The target is the MTH538 TIR-like domain from Bowdeniella.

Target sequence: MPNSRVCFLTYHRADYEHAMRFTEEFTGAWQRLIDRGIGAQMAGAIVGSSNHEYIKRSIRQTYLRDSVVTIVLLGPCTWSRKFVDWEIAASLDGDQQNSGLLVLTLPYAHSETTTHWRSRLAANVESGYAVFAPYPSDVAELSDLIEQAYARRTTHLDRIDNSEPLRGRNAYCQR

Starting binder sequence: KVKAKSNKGDDNVSVKELPGGFYLVKYTDDDGEIYYFIMKLDDTVDKFIDDNGNIIIIDLVEE

The predicted pose of the binder on its target:
Amino acid sequence: MPNSRVCFLTYHRADYEHAMRFTEEFTGAWQRLIDRGIGAQMAGAIVGSSNHEYIKRSIRQTYLRDSVVTIVLLGPCTWSRKFVDWEIAASLDGDQQNSGLLVLTLPYAHSETTTHWRSRLAANVESGYAVFAPYPSDVAELSDLIEQAYARRTTHLDRIDNSEPLRGRNAYCQR
Amino acid sequence: KVKAKSNKGDDNVSVKELPGGFYLVKYTDDDGEIYYFIMKLDDTVDKFIDDNGNIIIIDLVEE
């Protein structure tokens, strides 16, 4: 059913104002939106762990919760963020119930993703597991994109690429 | 036809069209490391330095 999905929102803290406008503008596109917010901190037990499987499971249980689609708002430096990467990795934990992945460009003239590591986000756009789209024009378009991402959980299960190690630190990115 | 041109040669770069006039550009360096860029037509990457210290320039152009 359209508008029936619980979604998790992830973004670079520098894009906070764009993320808040997105949330207000598109409120009707989901059943519930889980937004960790700019002030929320990842639990210290997770941040201090070197066990990548524990990190992914804990993020799913604590932060992703019952969400079934992860929405990434893509700005110029989103690729550089450690916790964005961890939240995507936890969304793609294929041994359990993985989430759909929806990548939306923020309304900039252009954006690019650059990394010293193979980007988990870009690899899933390349494979077709992630639904990539420009900033949607209305609630109905976004609701449809969410449904496409949700469907790929089963129709594109073999396209998930979660092979990269979790990012160990934020990368430098100048806005 | 959209093509990526690199200062390291065109064989190390590939392009996949994305919705909304965006393109996923994939650069593979001499060591096999893969780098991705999301670009629009007529964009240039000219601030990227690979792990070997080489300045990489990539232009996305229409032939």
């Amino acid at each position: 059913m359209p508008n029936s999905r619980v979604c998790f929102l992830t973004y670079h803290r520098a894009d906070y104002e764009h993320a808040m406008r997105f949330t207000e503008e598109f409120t009707g596109a989901w059943q519930r939106l889980i937004d960790r917010g700019i002030g929320a901190q990842m639990a210290g037990a997770i941040v201090g762990s070197s066990n990548h499987e524990y990190i992914k499971r804990s993020i799913r249980q604590t932060y992703l919760r019952d969400s079934v689609v992860t929405i990434v708002l893509l700005g110029p430096c989103t690729w550089s963020r450690k916790f964005v990467d961890w939240e995507i990795a936890a969304s793609l934990d294929g041994d359990q119930q993985n989430s759909g992945l929806l990548v939306l460009t923020l309304p900039y003239a252009h954006s690019e993703t650059t990394t010293h590591w193979r980007s988990r986000l870009a690899a899933n756009v390349e494979s077709g597991y992630a639904v990539f789209a420009p900033y949607p024009s209305d609630v109905a378009e976004l609701s449809d994109l969410i449904e496409q991402a949700y469907a790929r959980r089963t129709t594109h299960l073999d396209r998930i690429d979660n092979s990269e190690p979790l990012r160990g630190r934020n990368a430098y990115c100048q806005r | 036809k959209v093509k990526a041109k690199s200062n390291k040669g065109d064989d190390n770069v590939s392009v996949k069209e994305l919705p909304g006039g965006f393109y996923l550009v994939k650069y593979t360096d001499d060591d096999g490391e893969i780098y991705y860029f999301i670009m629009k037509l007529d964009d240039t990457v000219d601030k990227f330095i690979d792990d070997n210290g080489n300045i990489i320039i990539i232009d996305l152009v229409e032939e």

All structures and binding outcomes described here are computed rather than measured.

The first variant combines G20S, F22Y and N54D, which render the binder far less sticky toward the target in the prediction. Ser20, in a binder loop, rests against target Pro134, which the glycine only grazed. Tyr22, on strand 3, keeps the phenylalanine's packing against target Thr105 and Phe132, and position 54 makes no lasting contact in either form. These contacts do not explain the loss, and the starting design remains the baseline.

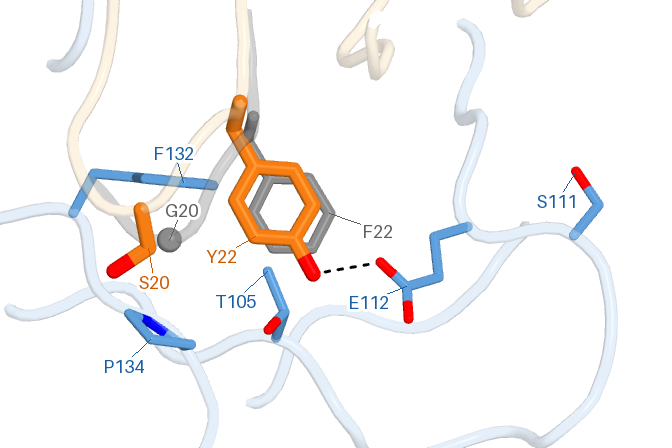
F22Y and G20S near target Thr105, Phe132 and Pro134, with old side chains in gray, new ones in orange and target residues in blue. Here and below, any dashes link polar atoms that lie close in one sampled model; some don't hold up in repeat predictions, and the text doesn't count them.

After G20M, Y35H and K40W, the binder is expected to hold the target much more loosely than the baseline does. In the baseline, Tyr35 on strand 4 lies against target His116 and loop residue Lys40 against target His110. The variant cannot be placed with confidence, so its contacts are unknown. The bulkier side chains at 20 and 40 may be difficult to accommodate.

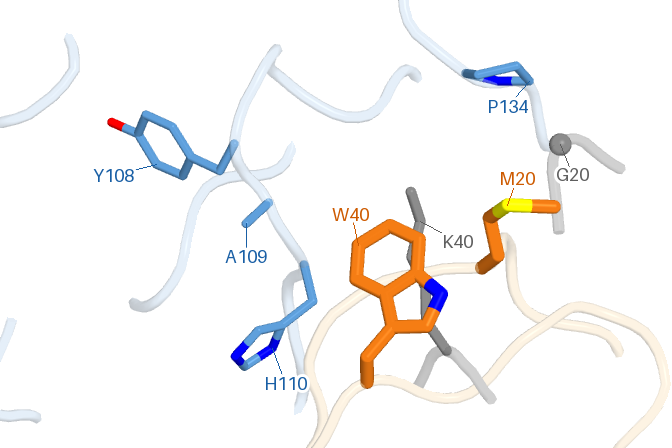
K40W and G20M near target His110 and Pro134, with the variant laid onto the earlier design's pose.

Predicted affinity decreases following K40S and D51E. The short Ser40 gives up the lysine's contact with target His110 and only brushes Ser111. Glu51, also in a binder loop, reaches target Trp117, whereas the aspartate had no regular partner. This gain apparently does not compensate for the shorter side chain at 40.

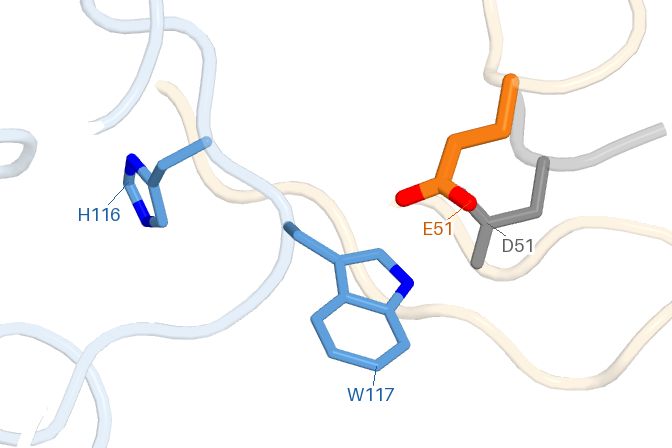
D51E beside target His116 and Trp117.

Together, L18K, F22E and L24M make the modelled binder much less sticky, and no reliable pose emerges. In the baseline, Leu18 on strand 2 covers target Val125 and Phe132, Phe22 shares Phe132, and Leu24 on strand 3 meets Val125 and Glu126. Placing charges against this largely nonpolar patch probably carries a cost, since they must shed water to be buried.

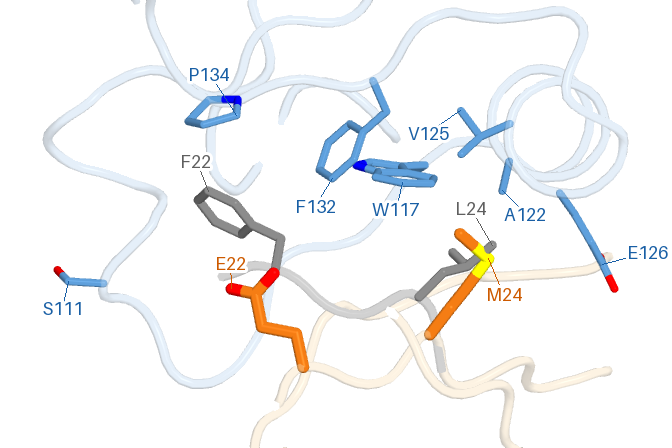
L24M and F22E near target Val125, Glu126 and Phe132.

With P19I and I34Y, the computed hold on the target is looser than the baseline's. Ile19, on strand 2, lies against target Pro134 instead of Phe132. On strand 4, Ile34 only skimmed target Trp117 and Arg118, whereas Tyr34 packs against Arg118 and hydrogen-bonds to it, including backbone to backbone. Leaving Phe132, or losing the rigidity of proline, may outweigh these additions.

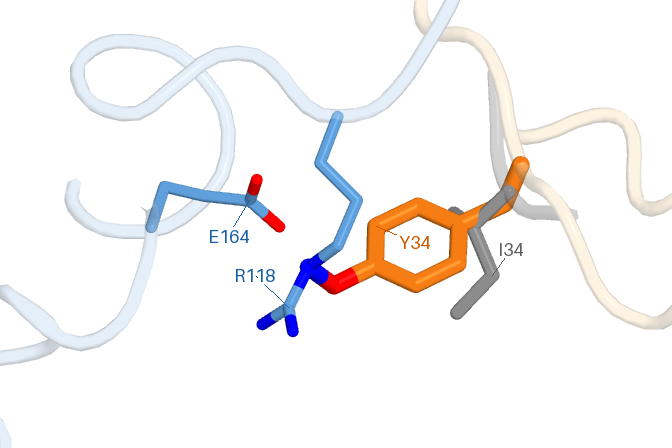
I34Y beside target Arg118 and Glu164.

Expected affinity falls sharply following G20H, K26E and F48H, and the position of the binder becomes uncertain. Baseline Lys26, on strand 3, forms a salt bridge with target Glu126, so a glutamate here would turn attraction into repulsion. This is a plausible cause, although the variant also alters Gly20 and strand 5 residue Phe48, which lightly touch target Pro134 and Thr115, respectively.

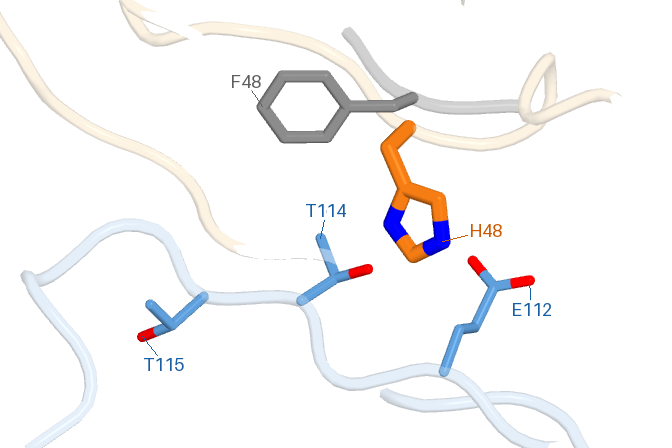
F48H near target Glu112, Thr114 and Thr115, with the variant laid onto the earlier design's pose.

The changes F22N, Y35F and F48Y leave the binder far less sticky in the model, again without a dependable pose. Those at 35 and 48 only remove or add a hydroxyl, near target His116 and Thr115. The small, polar Asn22 is the greater chemical departure, and it is unlikely to cover target Thr105 and Phe132 as a ring does.

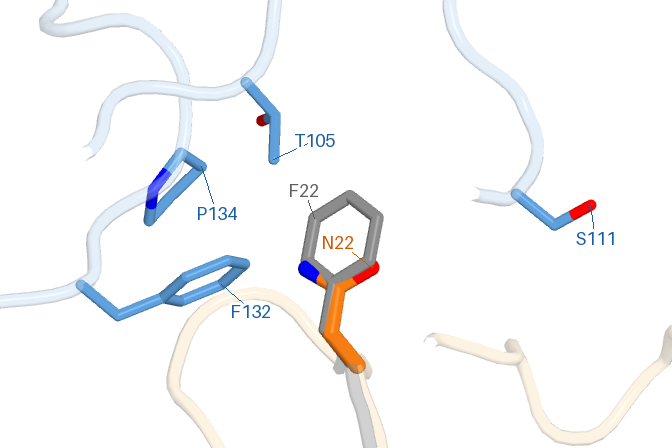
F22N near target Thr105, Phe132 and Pro134.

After L18T and M39L, the predicted grip is much weaker than that of the baseline, and no pose can be trusted. Threonine is shorter and more polar than leucine and may fail to span target Val125 and Phe132. Met39, on strand 4, has no persistent target contact in the baseline, although replacing it could affect the binder's own fold.

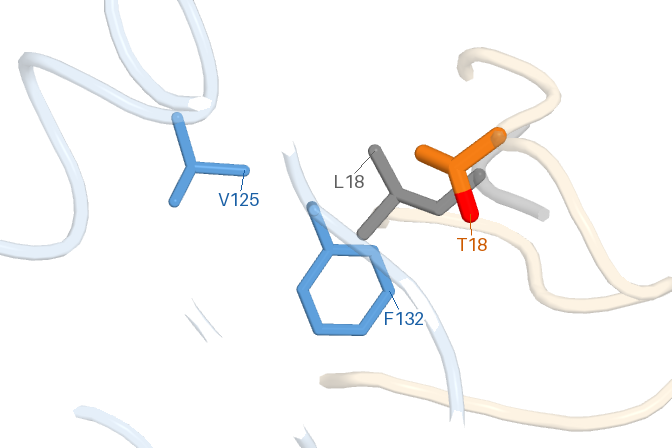
L18T beside target Val125 and Phe132.

Computed affinity increases following F22Y, T28I and I49V, and this variant becomes the baseline, carrying all three changes forward. Tyr22 preserves the ring's packing on target Thr105 and Phe132 and adds a hydrogen bond to Thr105. Positions 28 and 49, on strands 3 and 5, have no sustained target contact before or after, but β-branched isoleucine at 28 may support its strand. F22Y also appears in the first variant, without this bond and with the opposite outcome, so its accompanying changes evidently matter.

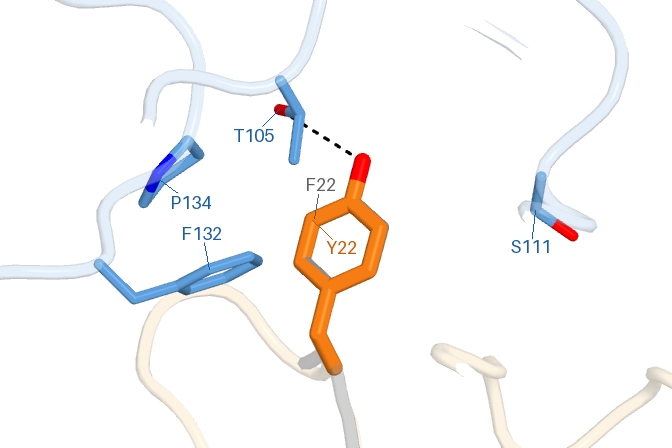
F22Y beside target Thr105, Phe132 and Pro134.

In combination, L18Y, P19V and K26E are predicted to render the binder far less sticky than the new baseline. With no credible pose, only the former contacts offer guidance. Leu18 and Pro19 both rest on target Phe132, and Lys26 pairs with Glu126. The variant thus alters the nonpolar contact and reverses the charge at once, and either could account for the loss.

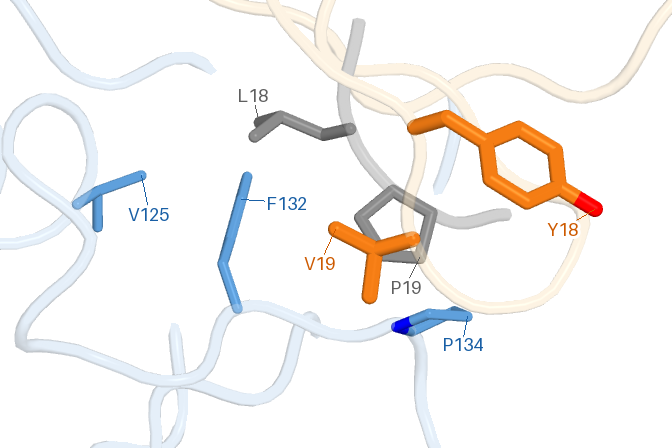
P19V and L18Y near target Val125, Phe132 and Pro134.

After Y22H and D43P, the modelled binder holds on more loosely than the baseline. His22 still lies against target Thr105 and Phe132 but lacks the tyrosine's hydrogen bond, and its smaller, more polar ring may suit Phe132 less well. Pro43 loses the aspartate's faint contact with target Ser111 and may also constrain its loop.

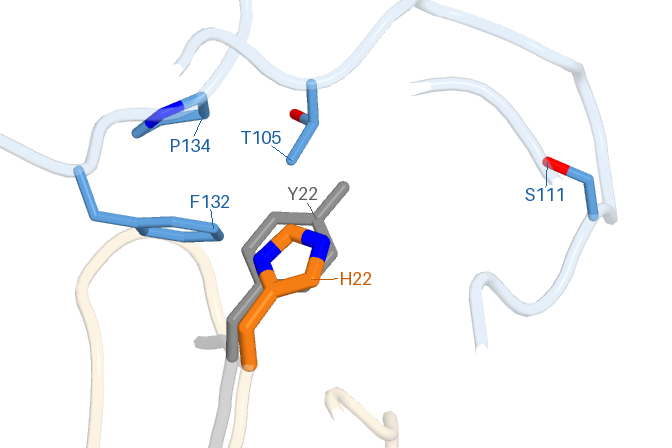
Y22H beside target Thr105, Phe132 and Pro134.

Affinity is expected to decrease following Y22L and F37R. Leu22 retains target Phe132 but loses Thr105 entirely. On strand 4, Arg37 lies against target Thr113, whereas Phe37 rested on Thr115. Elsewhere, binder Lys16 gains packing on Glu126 and Tyr35 on Thr115, while Tyr36 loses Ala123. Leucine may be too short to bridge the site at 22, though the arginine could also contribute.

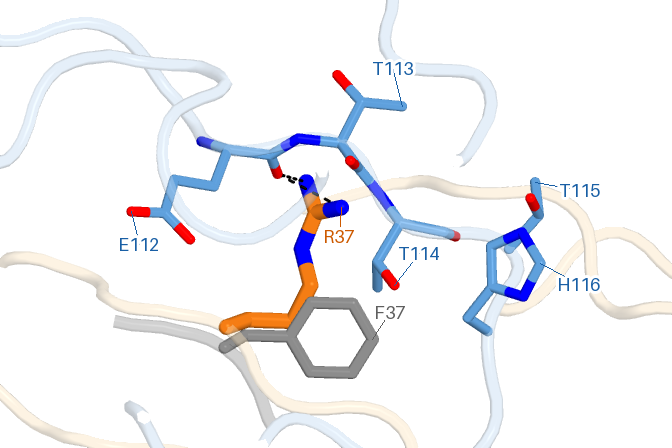
F37R along the target loop from Glu112 to His116.

The pair F37M and I38Y renders the binder stickier in the prediction, and both changes join the baseline. Met37 keeps the contact with target Thr115. Its strand 4 neighbor Ile38 reached only Phe132, whereas Tyr38 also packs against Leu74 and His116, suggesting that the ring fills space the isoleucine left open. Binder Lys16 gains packing on Glu126 and a hydrogen bond to the Val125 backbone, and Glu33 bonds to Trp117, while Pro19 eases away from Phe132. The contributions of the two changes cannot be separated.

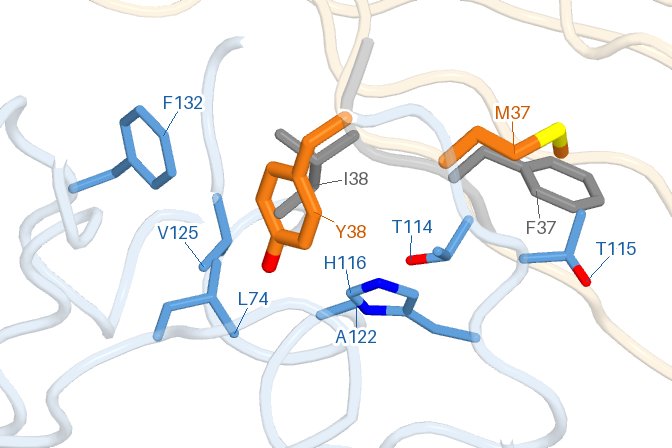
I38Y and F37M near target Leu74, Thr115, His116 and Phe132.

With P19I, E33Y and M39S, the binder is expected to hold on far more loosely than this baseline, and its placement is unresolved. The change on strand 4 at 33 removes the glutamate that hydrogen-bonds to target Trp117. Pro19 only grazes target Phe132 and Pro134, and Met39 only grazes Thr113, so any cost of replacing them may lie in the shape of the binder.

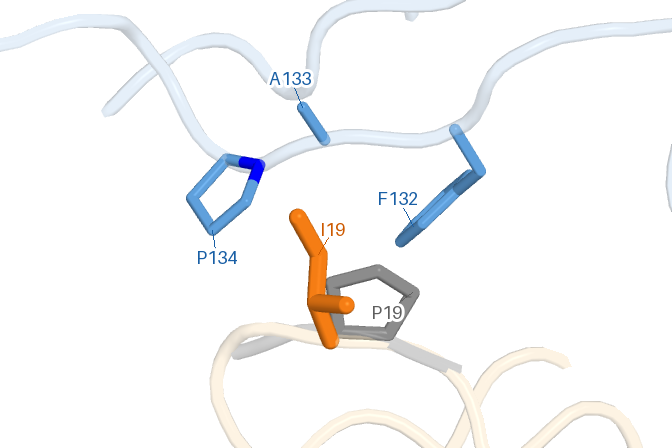
P19I near target Phe132, Ala133 and Pro134.

Modelled affinity declines following Y35F, D43E and F48I. Phe35 keeps the tyrosine's contact with target Trp117 and adds Thr115, and Ile48 stays on Thr115, but binder Met37 loses that partner. Asp43 hydrogen-bonds to target Thr113 in the baseline, whereas Glu43 merely brushes Ser111 and Thr113. The longer side chain may place its carboxylate poorly for this bond.

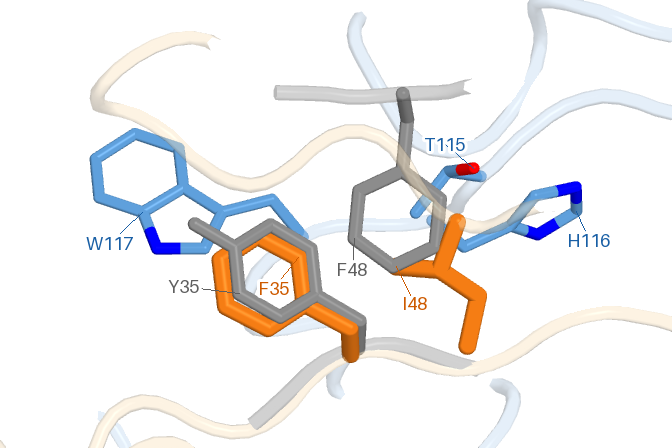
Y35F and F48I beside target Thr115, His116 and Trp117.

The changes L18M, L24F and F48W make the binder much less sticky by computation and leave no convincing pose. They replace both leucines over target Val125, along with the phenylalanine on Thr115. All the new residues are hydrophobic, which suggests that shape matters as well as nonpolar character, with the larger rings perhaps crowding the interface.

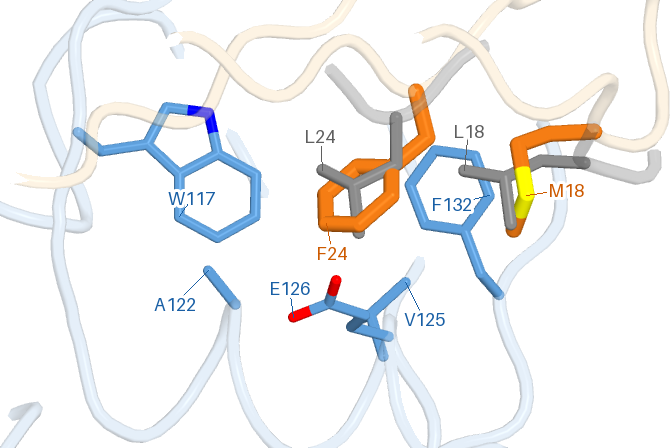
L24F and L18M near target Val125, Glu126 and Phe132.

After Y22F and M37F, which restore two starting residues, the predicted hold is far looser than the baseline's. Phe22 packs on target Thr105 and Phe132 just as Tyr22 does, the latter no longer showing its hydrogen bond in this baseline. Phe37 only skims the target loop from Thr113 to His116, where Met37 sat against Thr115. The hydrogen bonds from binder Lys16 to Val125 and from Asp43 to Thr113 also disappear. Because Phe37 did pack on Thr115 in an earlier baseline, flexible methionine may fit better specifically alongside Tyr38.

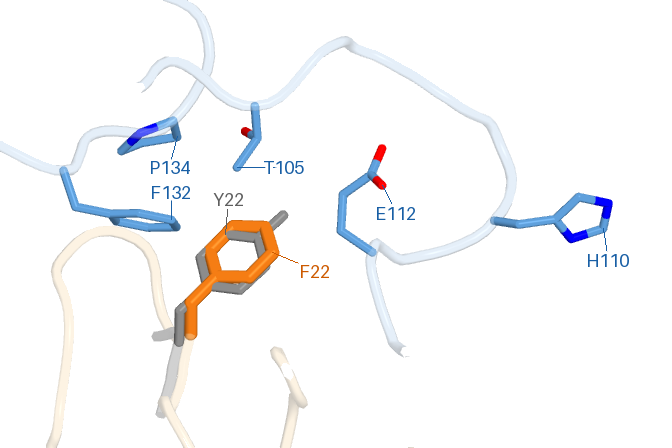
Y22F near target Thr105, His110 and Phe132.

Predicted affinity drops following K26R, Y35R and Y38F. Arg26 maintains the salt bridge with target Glu126, and Arg35 keeps Trp117 while adding Thr115. Phe38 retains His116 and Phe132 but exchanges Leu74 for the helix residues Leu121, Ala122 and Val125. Binder Glu33 trades its bond to Trp117 for a salt bridge with Arg118, and Met39 settles on Thr113. The interface is rearranged rather than diminished, and the contacts give no clear reason for the decline.

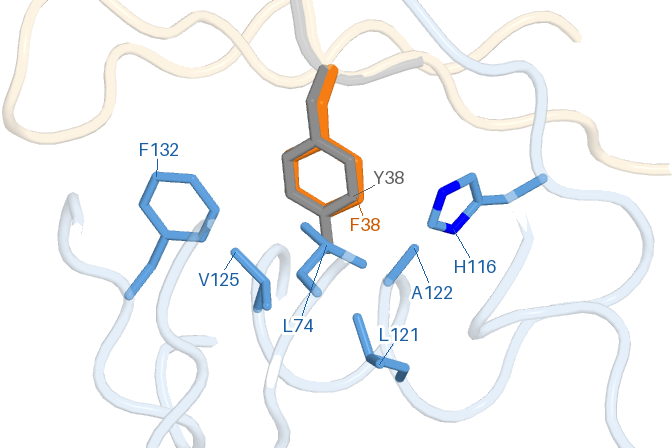
Y38F among target Leu74, His116, Leu121, Ala122, Val125 and Phe132.

Together, Y22Q and Y36L render the binder far less sticky in the model, with no well-defined pose. Baseline Tyr36, on strand 4, packs along target Ala122, Ala123 and Glu126, hydrogen-bonds to Glu126 and pairs its backbone with that of His116. Leucine could preserve the backbone bond but offers neither the flat ring nor the hydroxyl. Gln22 likewise removes the ring that covers Thr105 and Phe132.

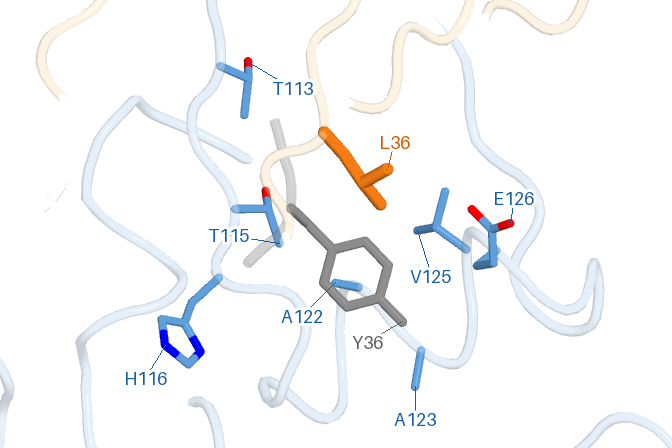
Y36L near target His116, Ala122, Ala123 and Glu126.

The best design overall carries F22Y, T28I, F37M, I38Y and I49V. It is predicted to bind far better than the starting design, and its interface is modelled with confidence.

Final binder sequence: KVKAKSNKGDDNVSVKELPGGYYLVKYIDDDGEIYYMYMKLDDTVDKFVDDNGNIIIIDLVEE

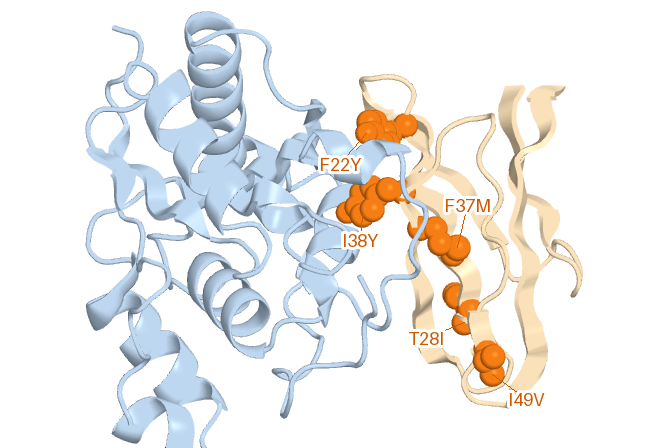
The final complex, with the target in pale blue, the binder in pale orange and side chains that differ from the start as orange spheres.

The predictions favor a binder sheet that covers the target's nonpolar patch at Val125 and Phe132 with closely fitted side chains. These are leucines at binder positions 18 and 24, a tyrosine at 22 that also meets Thr105, and a tyrosine at 38 that reaches Leu74 and His116. Target Glu126 is served by a positive charge at 26, the ring and hydroxyl of Tyr36, and Lys16, which bonds to the neighboring backbone. Along the target loop from Thr113 to Arg118, the favored arrangement has backbone pairing through binder residues 34 and 36, Met37 and Phe48 on Thr115, Tyr35 and Glu33 at Trp117, and the short Asp43 at Thr113.

Because every variant combines changes, these preferences are inferences. With that limit, the predictions argue against a negative charge at 26, non-aromatic residues at 22 or 36, replacement of either leucine or of Pro19 and Gly20, and phenylalanine at 37 alongside Tyr38. Added contacts alone do not ensure tighter predicted binding, and the most promising changes appear to be those that extend the interface while preserving its existing packing and hydrogen bonds.